# Designing a minibinder for ribosomal RNA large subunit methyltransferase H

The target is bacterial ribosomal RNA large subunit methyltransferase H.

Target sequence: MPHFPLKIRLIAVGKLRESHWVAAANDYAQRLQHYLDLEIVEIKDRVGKGKADAEAVAAEGNDIRQVLRPEARAIVLNIEGKPLSSTEFADWLQHCFVGGQRALDFVLGGPLGLSAELIKRADVRLSLSTMTLPHELARIVLLEQLYRGCTILRGEKYHK

Starting binder sequence: ERERERERDILEARKYARRFFKSAKSSSSSRRLKLQIHYPDGVRVRFEKISDNYIKYKVEYDDR

The predicted pose of the binder on its target:
Amino acid sequence: MPHFPLKIRLIAVGKLRESHWVAAANDYAQRLQHYLDLEIVEIKDRVGKGKADAEAVAAEGNDIRQVLRPEARAIVLNIEGKPLSSTEFADWLQHCFVGGQRALDFVLGGPLGLSAELIKRADVRLSLSTMTLPHELARIVLLEQLYRGCTILRGEKYHK
Amino acid sequence: ERERERERDILEARKYARRFFKSAKSSSSSRRLKLQIHYPDGVRVRFEKISDNYIKYKVEYDDR
Repeated sequence: MPHFPLKIRLIAVGKLRESHWVAAANDYAQRLQHYLDLEIVEIKDRVGKGKADAEAVAAEGNDIRQVLRPEARAIVLNIEGKPLSSTEFADWLQHCFVGGQRALDFVLGGPLGLSAELIKRADVRLSLSTMTLPHELARIVLLEQLYRGCTILRGEKYHK
Repeated sequence: ERERERERDILEARKYARRFFKSAKSSSSSRRLKLQIHYPDGVRVRFEKISDNYIKYKVEYDDR
């Protein structure tokens, strides 16, 4: 089955602590690998390690910048970003690679979110929900919506 | 001392990767899923599942 010409790097702060989050992430990541190249990059959580919260979040932001690809469009997920429906997200993905943008870096923060500097510098700011999501669940939601987007673009019956 | 800490980090990363890939089905398309753990000192440990019994890993230093 032909892949979309997309190389996605999902950059997320913190490891998945619960076995049910690990299983869910793996399930959707396995589904996604049939459509595109996916790399998950985990950044070590720096909160509660003897630093003030703002310093920890800034350090995480610096770590994230080290793994952003220069050729990639950087997409941060935060509650104040632009909300998209599933069909709008699928259309947006298609516009990216049809327009020649083959590399996408999706960025998810840890428990205290992303630094303001990182949010400001991103190419795109999207919102997964106007409701607050725990950061581990947000990762699962992003993986699921990426999979759903791929099924929409292929005309598959997963999205109804 | 840094080397001992890095060895512990790499061991922990390998343990986590085994958990991450444990439920994954073996297939030729499995090679398109990769996991990387990035450490503050610029060490990166990259994982790729090759088969049910083999997870390939590589340790890289960030030369930014």

All structures and effects described here are a model's predictions, plausible but untested.

## Leu35→Ile

Leu35, in the binder's first strand, packs against target Ile40. If it becomes isoleucine, is binding predicted to drop relative to the template (the best design so far, initially the starting binder)?

Yes, it is predicted to drop, and the model cannot place the binder reliably. Isoleucine branches nearer the backbone, which may fit poorly against target Ile40.

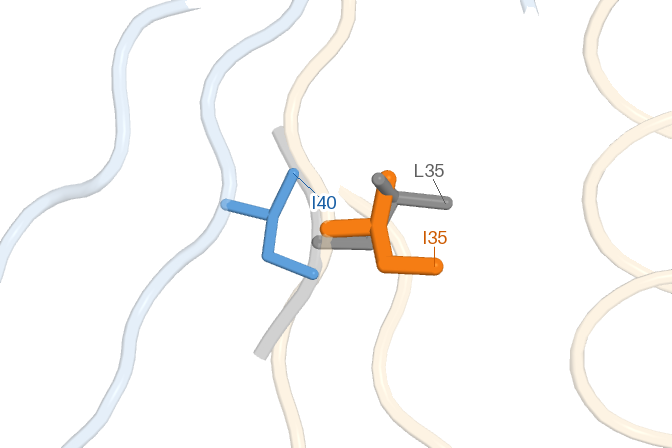
Leu35→Ile beside target Ile40, with the old side chain gray, the new one orange and target residues blue. The close-ups each come from a single predicted structure, whose polar contacts are dashed; the text counts only contacts that most of the models share.

## Phe20→Met and Tyr39→Asp

The binder's helical Phe20 touches target Ile40 and hydrogen-bonds through its backbone to target Asn26, while strand residue Tyr39 lies against target Lys44. Do methionine and aspartate here improve affinity?

No, predicted affinity drops, and the pose is uncertain. Losing either ring's packing could be responsible.

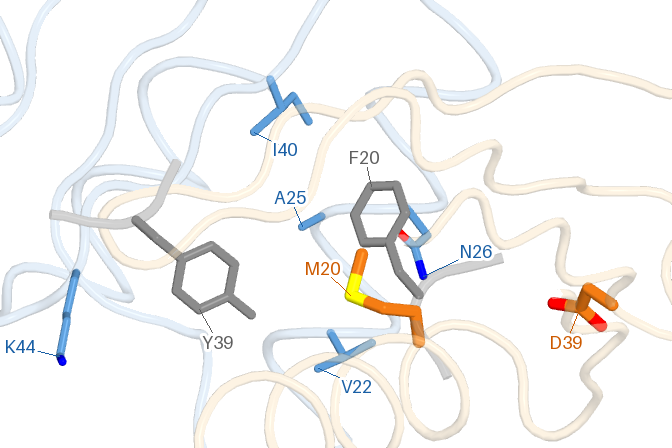
Phe20→Met and Tyr39→Asp with target Asn26, Ile40 and Lys44.

## Tyr16→His and Ser29→Arg

In the binder's helix, Tyr16 packs on target Lys15 and Glu42, hydrogen-bonding to Glu42 and the Leu16 backbone. Loop residue Ser29 grazes target Gln33 and His34. Might this variant be expected to bind more poorly?

No, binding should be similar. His16 still touches target Lys15 and bonds to Glu42, which may suffice, while Arg29 finds no lasting partner.

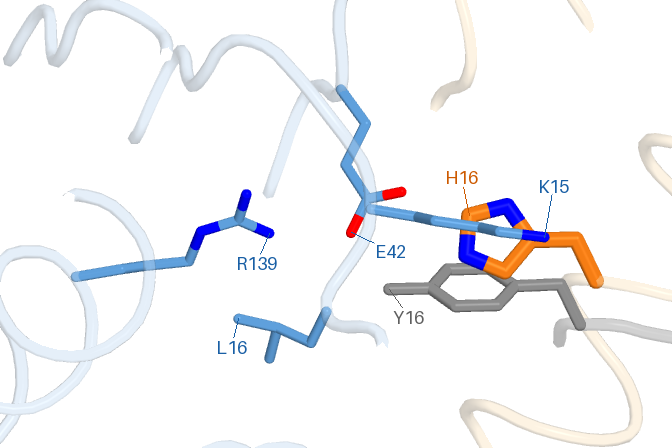
Tyr16→His with target Lys15, Leu16 and Glu42.

## Leu35→Phe

Does replacing binder Leu35, which contacts target Ile40, with phenylalanine leave the target more firmly bound?

No, the modelled hold is about as firm. The ring covers target Ile40 and reaches Glu42, so a larger hydrophobic group apparently fits without adding much.

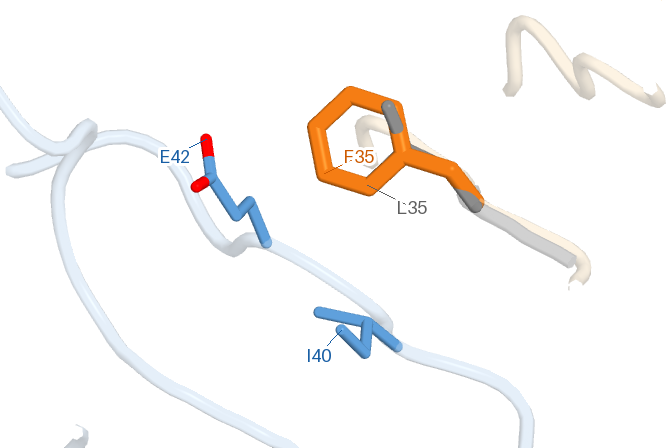
Leu35→Phe with target Ile40 and Glu42.

## Arg19→Ile

The binder's helical Arg19 only brushes target residues Leu16 to Ser19 and Val22. Assume isoleucine replaces it. Is binding predicted to drop?

No, it is predicted to stay level. Ile19 packs on target Val22, a hydrophobic match perhaps too peripheral to matter.

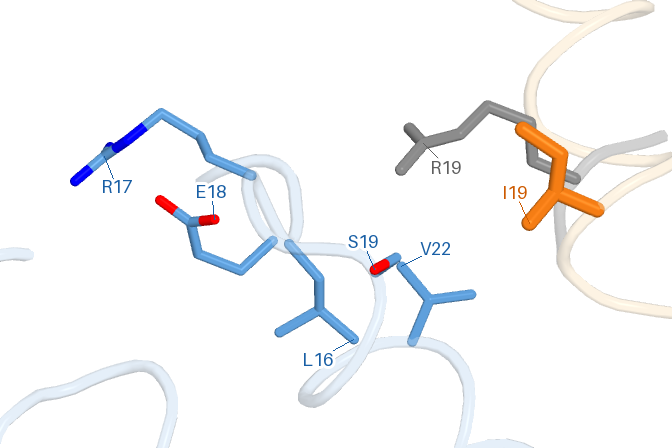
Arg19→Ile with target Leu16 to Ser19 and Val22.

## Tyr16→Arg and Lys34→Glu

Binder Tyr16 contacts target Lys15, Leu16 and Glu42. Strand residue Lys34 pairs with the target backbone at Leu38 and Ile40 and rests on Glu39. Do these mutations improve affinity?

No, computed affinity falls, with no dependable pose. Either could introduce repulsion: Arg16 near target Lys15, or Glu34 near target Glu39.

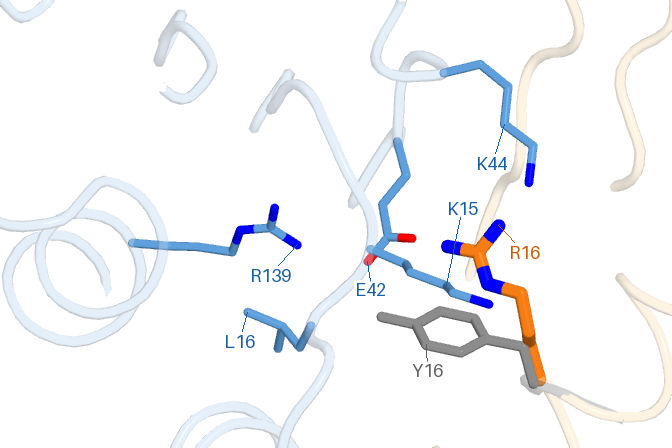
Tyr16→Arg, laid onto the earlier design's pose, with target Lys15, Leu16 and Glu42.

## Ser29→Asn and Arg46→Asn

Binder Ser29 skims target Gln33 and His34. Arg46, in the second strand, forms a salt bridge with target Glu39 but sits near positive Arg9. Might this variant bind more poorly?

No, similar binding is expected. Asn29 just reaches target His3, and Asn46 hardly meets target Glu39. Losing an attraction and a repulsion together may even out.

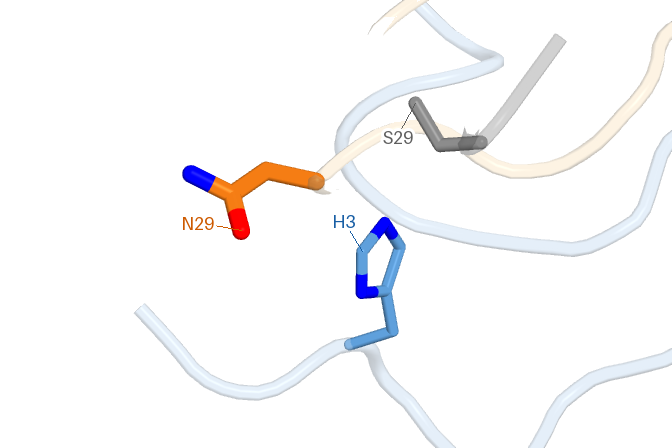
Ser29→Asn near target His3, with the old binder laid onto the new pose.

## His38→Val and Asp41→Ser

The binder's strand residue His38 pairs with the backbone of target Glu42, packs on Ile43, Gln66 and Val67, and hydrogen-bonds to Gln66. Loop residue Asp41 has no stable contact. Does this design hold the target more firmly?

Yes, it is predicted to, and it becomes the template. Val38 keeps its packing on target Ile43 and extends the backbone pairing to Lys44, which also gains a salt bridge from binder Glu12. Ser41 remains unengaged. Valine's preference for strands may help, though neither mutation is tested alone.

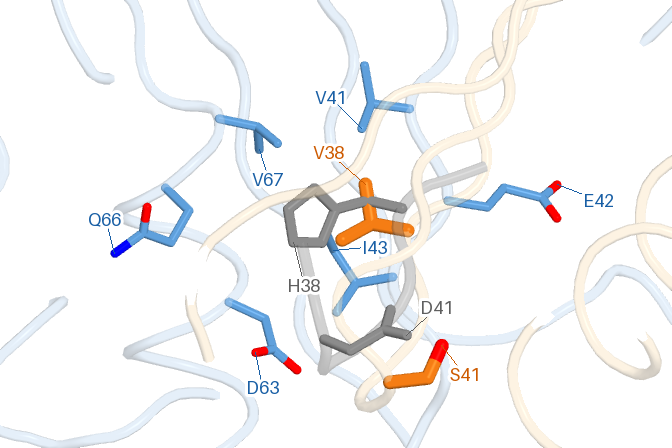
His38→Val and Asp41→Ser with target Glu42, Ile43, Gln66 and Val67.

## Leu35→Ala

Binder Leu35 now touches target Ile40 and Glu42. If alanine is introduced, is binding predicted to drop?

Yes, it is predicted to drop sharply, and the binder's placement becomes uncertain. A methyl group is probably too short to cover target Ile40 as leucine and phenylalanine do.

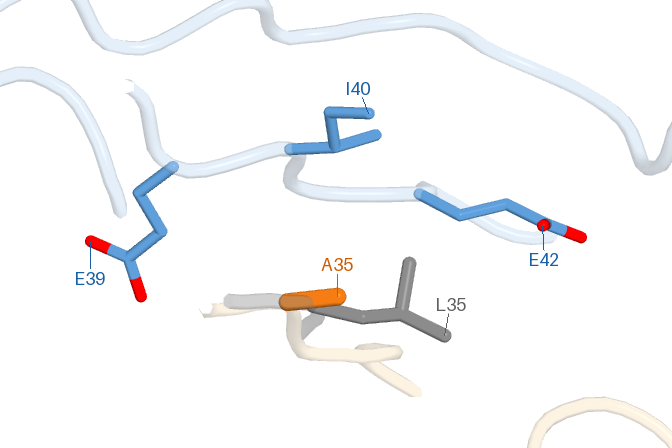
Leu35→Ala with target Glu39, Ile40 and Glu42.

## Leu33→Asn and Lys34→Ile

At the start of the binder's first strand, Leu33 packs on target Ala29 and bonds through its backbone to Gln33. Lys34 rests on target Glu39 and pairs with the Ile40 backbone. Does this change improve affinity?

No, predicted affinity falls steeply, without a trustworthy pose. Asparagine may be too polar for target Ala29, or isoleucine a poor neighbour for acidic Glu39.

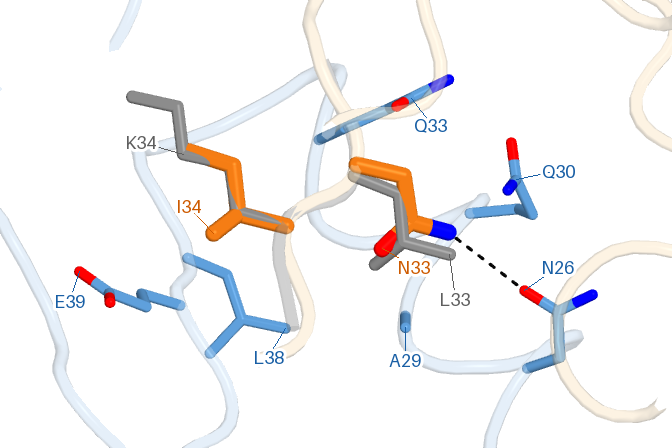
Leu33→Asn and Lys34→Ile with target Ala29, Gln33 and Glu39.

## Phe20→Leu and Phe21→Asp

In the binder's helix, Phe20 bonds through its backbone to target Asn26, and Phe21 makes no steady target contact. Might this variant bind more poorly?

Yes, much poorer binding is expected, and no reliable pose emerges. The template's contacts do not explain this, but the rings may support the binder's own fold.

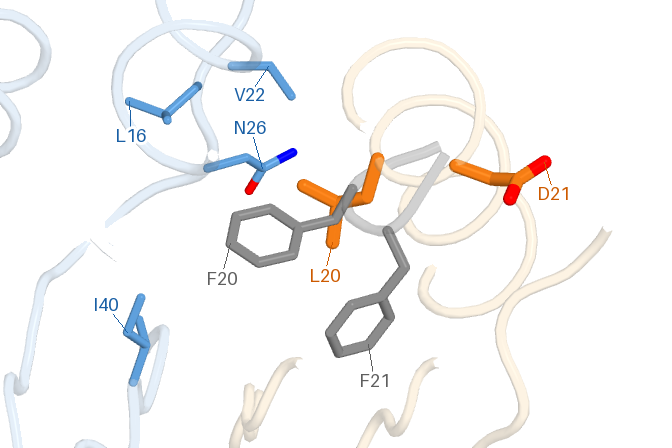
Phe20→Leu and Phe21→Asp with target Val22, Asn26 and Ile40.

## Glu12→Gln and Ile37→His

The binder's helical Glu12 forms salt bridges with target Lys15 and Lys44, while strand residue Ile37 grazes target Glu42. Do these mutations leave the target more firmly bound?

No, far less firmly by prediction, with the pose in doubt. Neutral glutamine cannot form salt bridges, and histidine might also unsettle the strand.

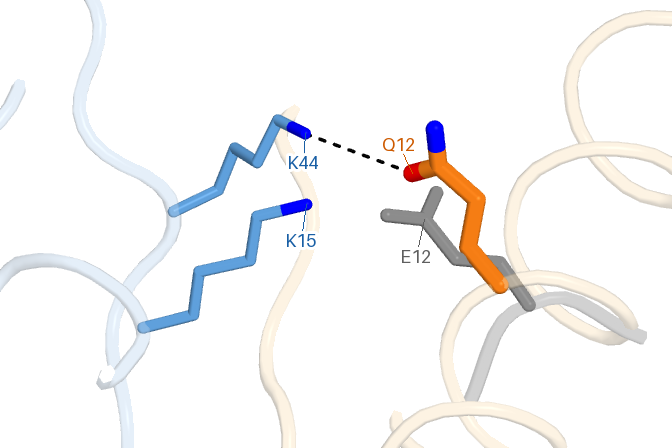
Glu12→Gln with target Lys15 and Lys44.

## Ala24→Phe and Gln36→Arg

Binder Ala24, in a loop, touches target Gln30. Strand residue Gln36 hydrogen-bonds to target Glu39, packs on Val41 and pairs with the Ile40 and Glu42 backbone. With both mutations, is binding predicted to drop?

No, it is predicted to rise, making this the template. Phe24 spreads over target Asn26, Gln30 and Gln33. Arg36 keeps the pairing and packing and forms a salt bridge with target Glu39, despite nearby Arg9. Either could contribute.

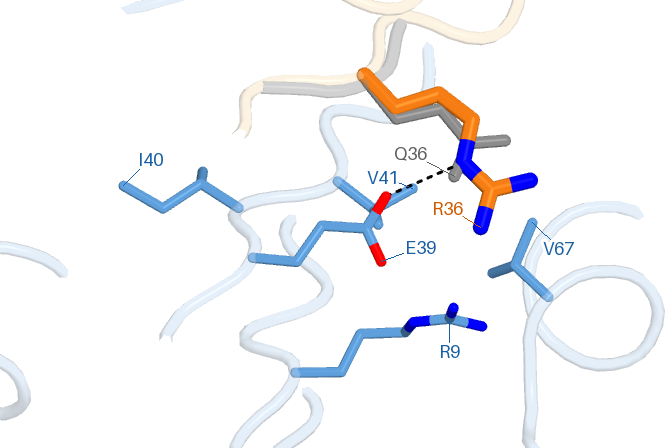
Gln36→Arg with target Arg9, Glu39 and Val41.

## Val38→Asn

Binder Val38 packs on target Ile43 and pairs with the Glu42 and Lys44 backbone. Does asparagine improve affinity?

No, computed affinity drops greatly, and the model settles on no clear pose. Asparagine is polar and a poor strand former, so it probably weakens both packing and pairing.

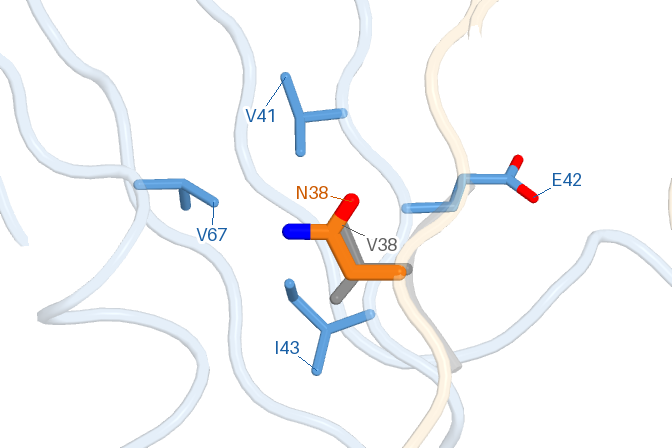
Val38→Asn with target Val41, Glu42, Ile43 and Val67.

## Tyr16→Met and Ser30→Phe

Binder Tyr16 engages target Lys15, Leu16 and Glu42, and loop residue Ser30 has a backbone hydrogen bond to target Gln33. Might this variant bind more poorly?

No, binding should be similar. Met16 retains only the packing on target Lys15, and Phe30 scarcely meets target Gln33. New packing by binder Arg19 and Phe20 on the target's helix may compensate.

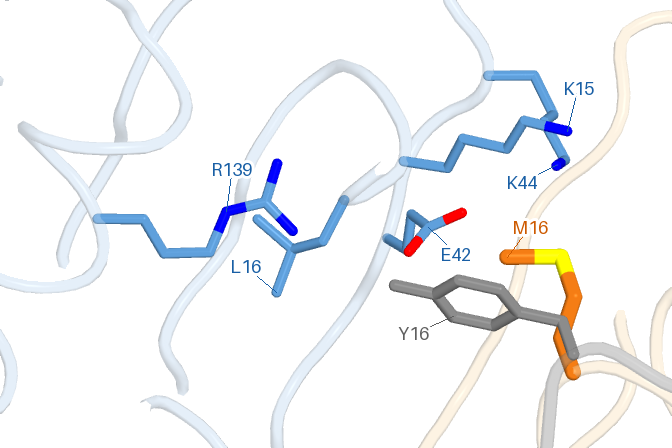
Tyr16→Met with target Lys15, Leu16 and Glu42.

## Phe24→Asp

Binder Phe24 lies across target Asn26, Gln30 and Gln33. Does aspartate leave the target more firmly bound?

No, the predicted hold is much the same, although Asp24 keeps no lasting contact. The ring seems dispensable, which suggests that Arg36 supplied more of their joint gain.

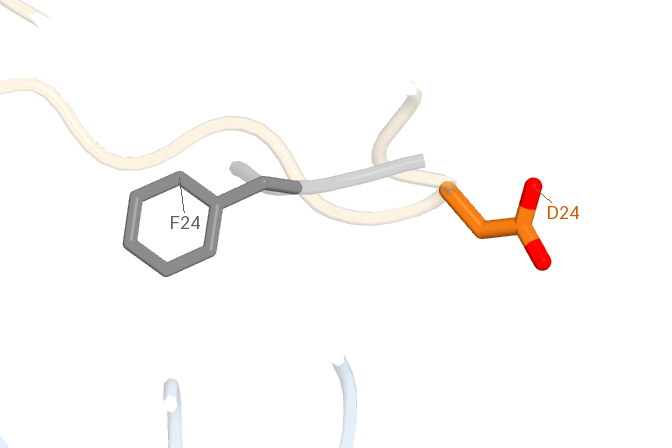
Phe24→Asp, with the old binder laid onto the new pose and no target residue close enough to draw.

## Arg36→Phe

Binder Arg36 forms a salt bridge with target Glu39 and packs on Val41, near Arg9. If phenylalanine replaces it, is binding predicted to drop?

Yes, it is predicted to drop. Phe36 preserves the backbone pairing and packs on target Glu39, Val41 and Val67, but that apparently cannot replace the salt bridge.

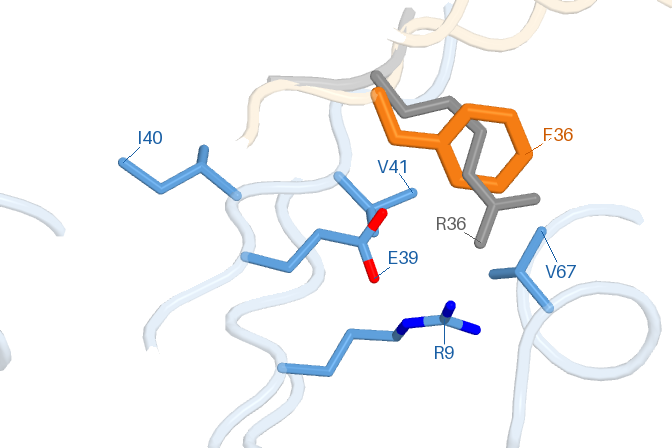
Arg36→Phe with target Arg9, Glu39, Val41 and Val67.

## Leu33→Val

Binder Leu33 now packs on target Ala29, Leu38 and Ile40. Does valine improve affinity?

Yes, predicted affinity improves, and this becomes the template. Val33 touches target Ala29 and Gln33, binder Phe20 gains packing on target Ala25, and binder Arg64 forms a salt bridge with target Asp63. A compact, strand-favoring hydrophobic residue may seat the binder better.

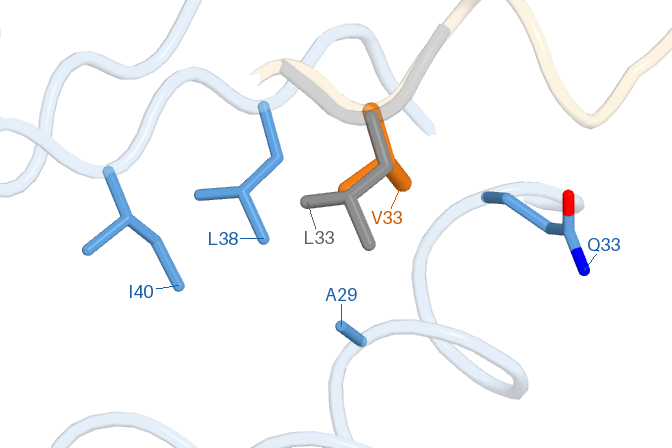
Leu33→Val with target Ala29, Gln33, Leu38 and Ile40.

## Pro40→Trp

Binder Pro40, in the loop after the first strand, packs on target Lys44 and Arg46. Might the tryptophan variant bind more poorly?

Yes, far poorer binding is expected, even though Trp40 keeps those contacts, reaches target Asp45 and Lys49, and bonds to the Asp45 backbone. Binder Ser29 and Ser30 lose hold of target Gln33. Proline's rigidity may matter more than added surface.

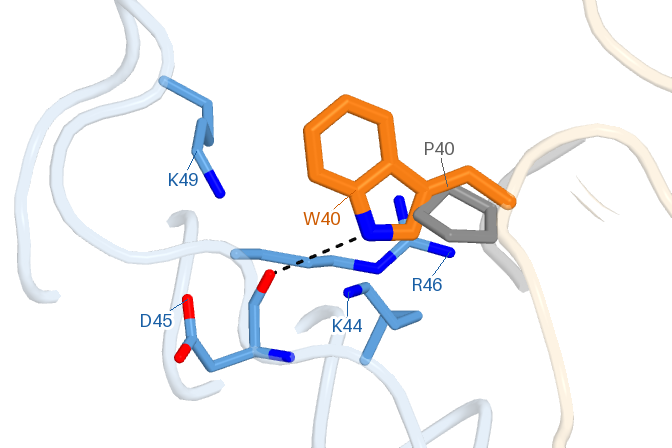
Pro40→Trp with target Lys44, Asp45, Arg46 and Lys49.

## What this target wants from a binder

The best design carries Ala24→Phe, Leu33→Val, Gln36→Arg, His38→Val and Asp41→Ser. It is predicted to bind far better than the starting binder, with a confidently modelled interface.

Final binder sequence: ERERERERDILEARKYARRFFKSFKSSSSSRRVKLRIVYPSGVRVRFEKISDNYIKYKVEYDDR

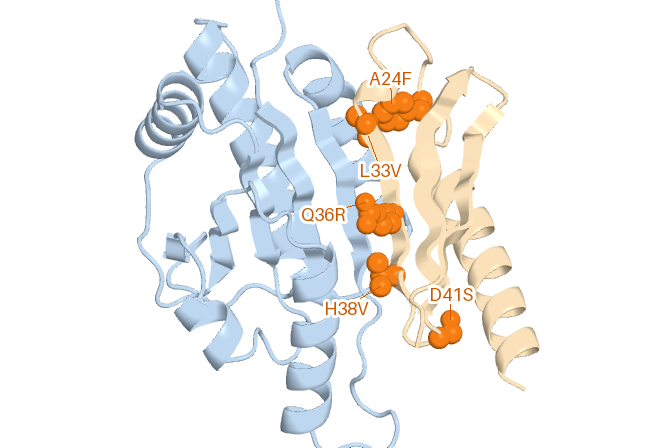
The final complex, with the target pale blue, the binder pale orange and the side chains that differ from the start as orange spheres.

The predictions favor a binder strand that pairs with the target backbone from Leu38 to Lys44. Along it, they favor valine at binder position 33 against target Ala29, leucine or phenylalanine at 35 over target Ile40, arginine at 36 facing target Glu39, and valine at 38 against target Ile43, followed by proline at 40.

Binder Glu12, which bridges target Lys15 and Lys44, seems worth keeping, as do Phe20, Lys34 and Tyr39, although each is changed only alongside another mutation. Binder positions 19, 24, 29, 30 and 46 appear tolerant, and 16 accepts histidine or methionine in the pairs tried.

The predictions argue against alanine or isoleucine at binder position 35, phenylalanine at 36, asparagine at 38 and tryptophan at 40. Here they favor side chains that preserve the strand pairing and match the target's charges over those that simply touch more surface.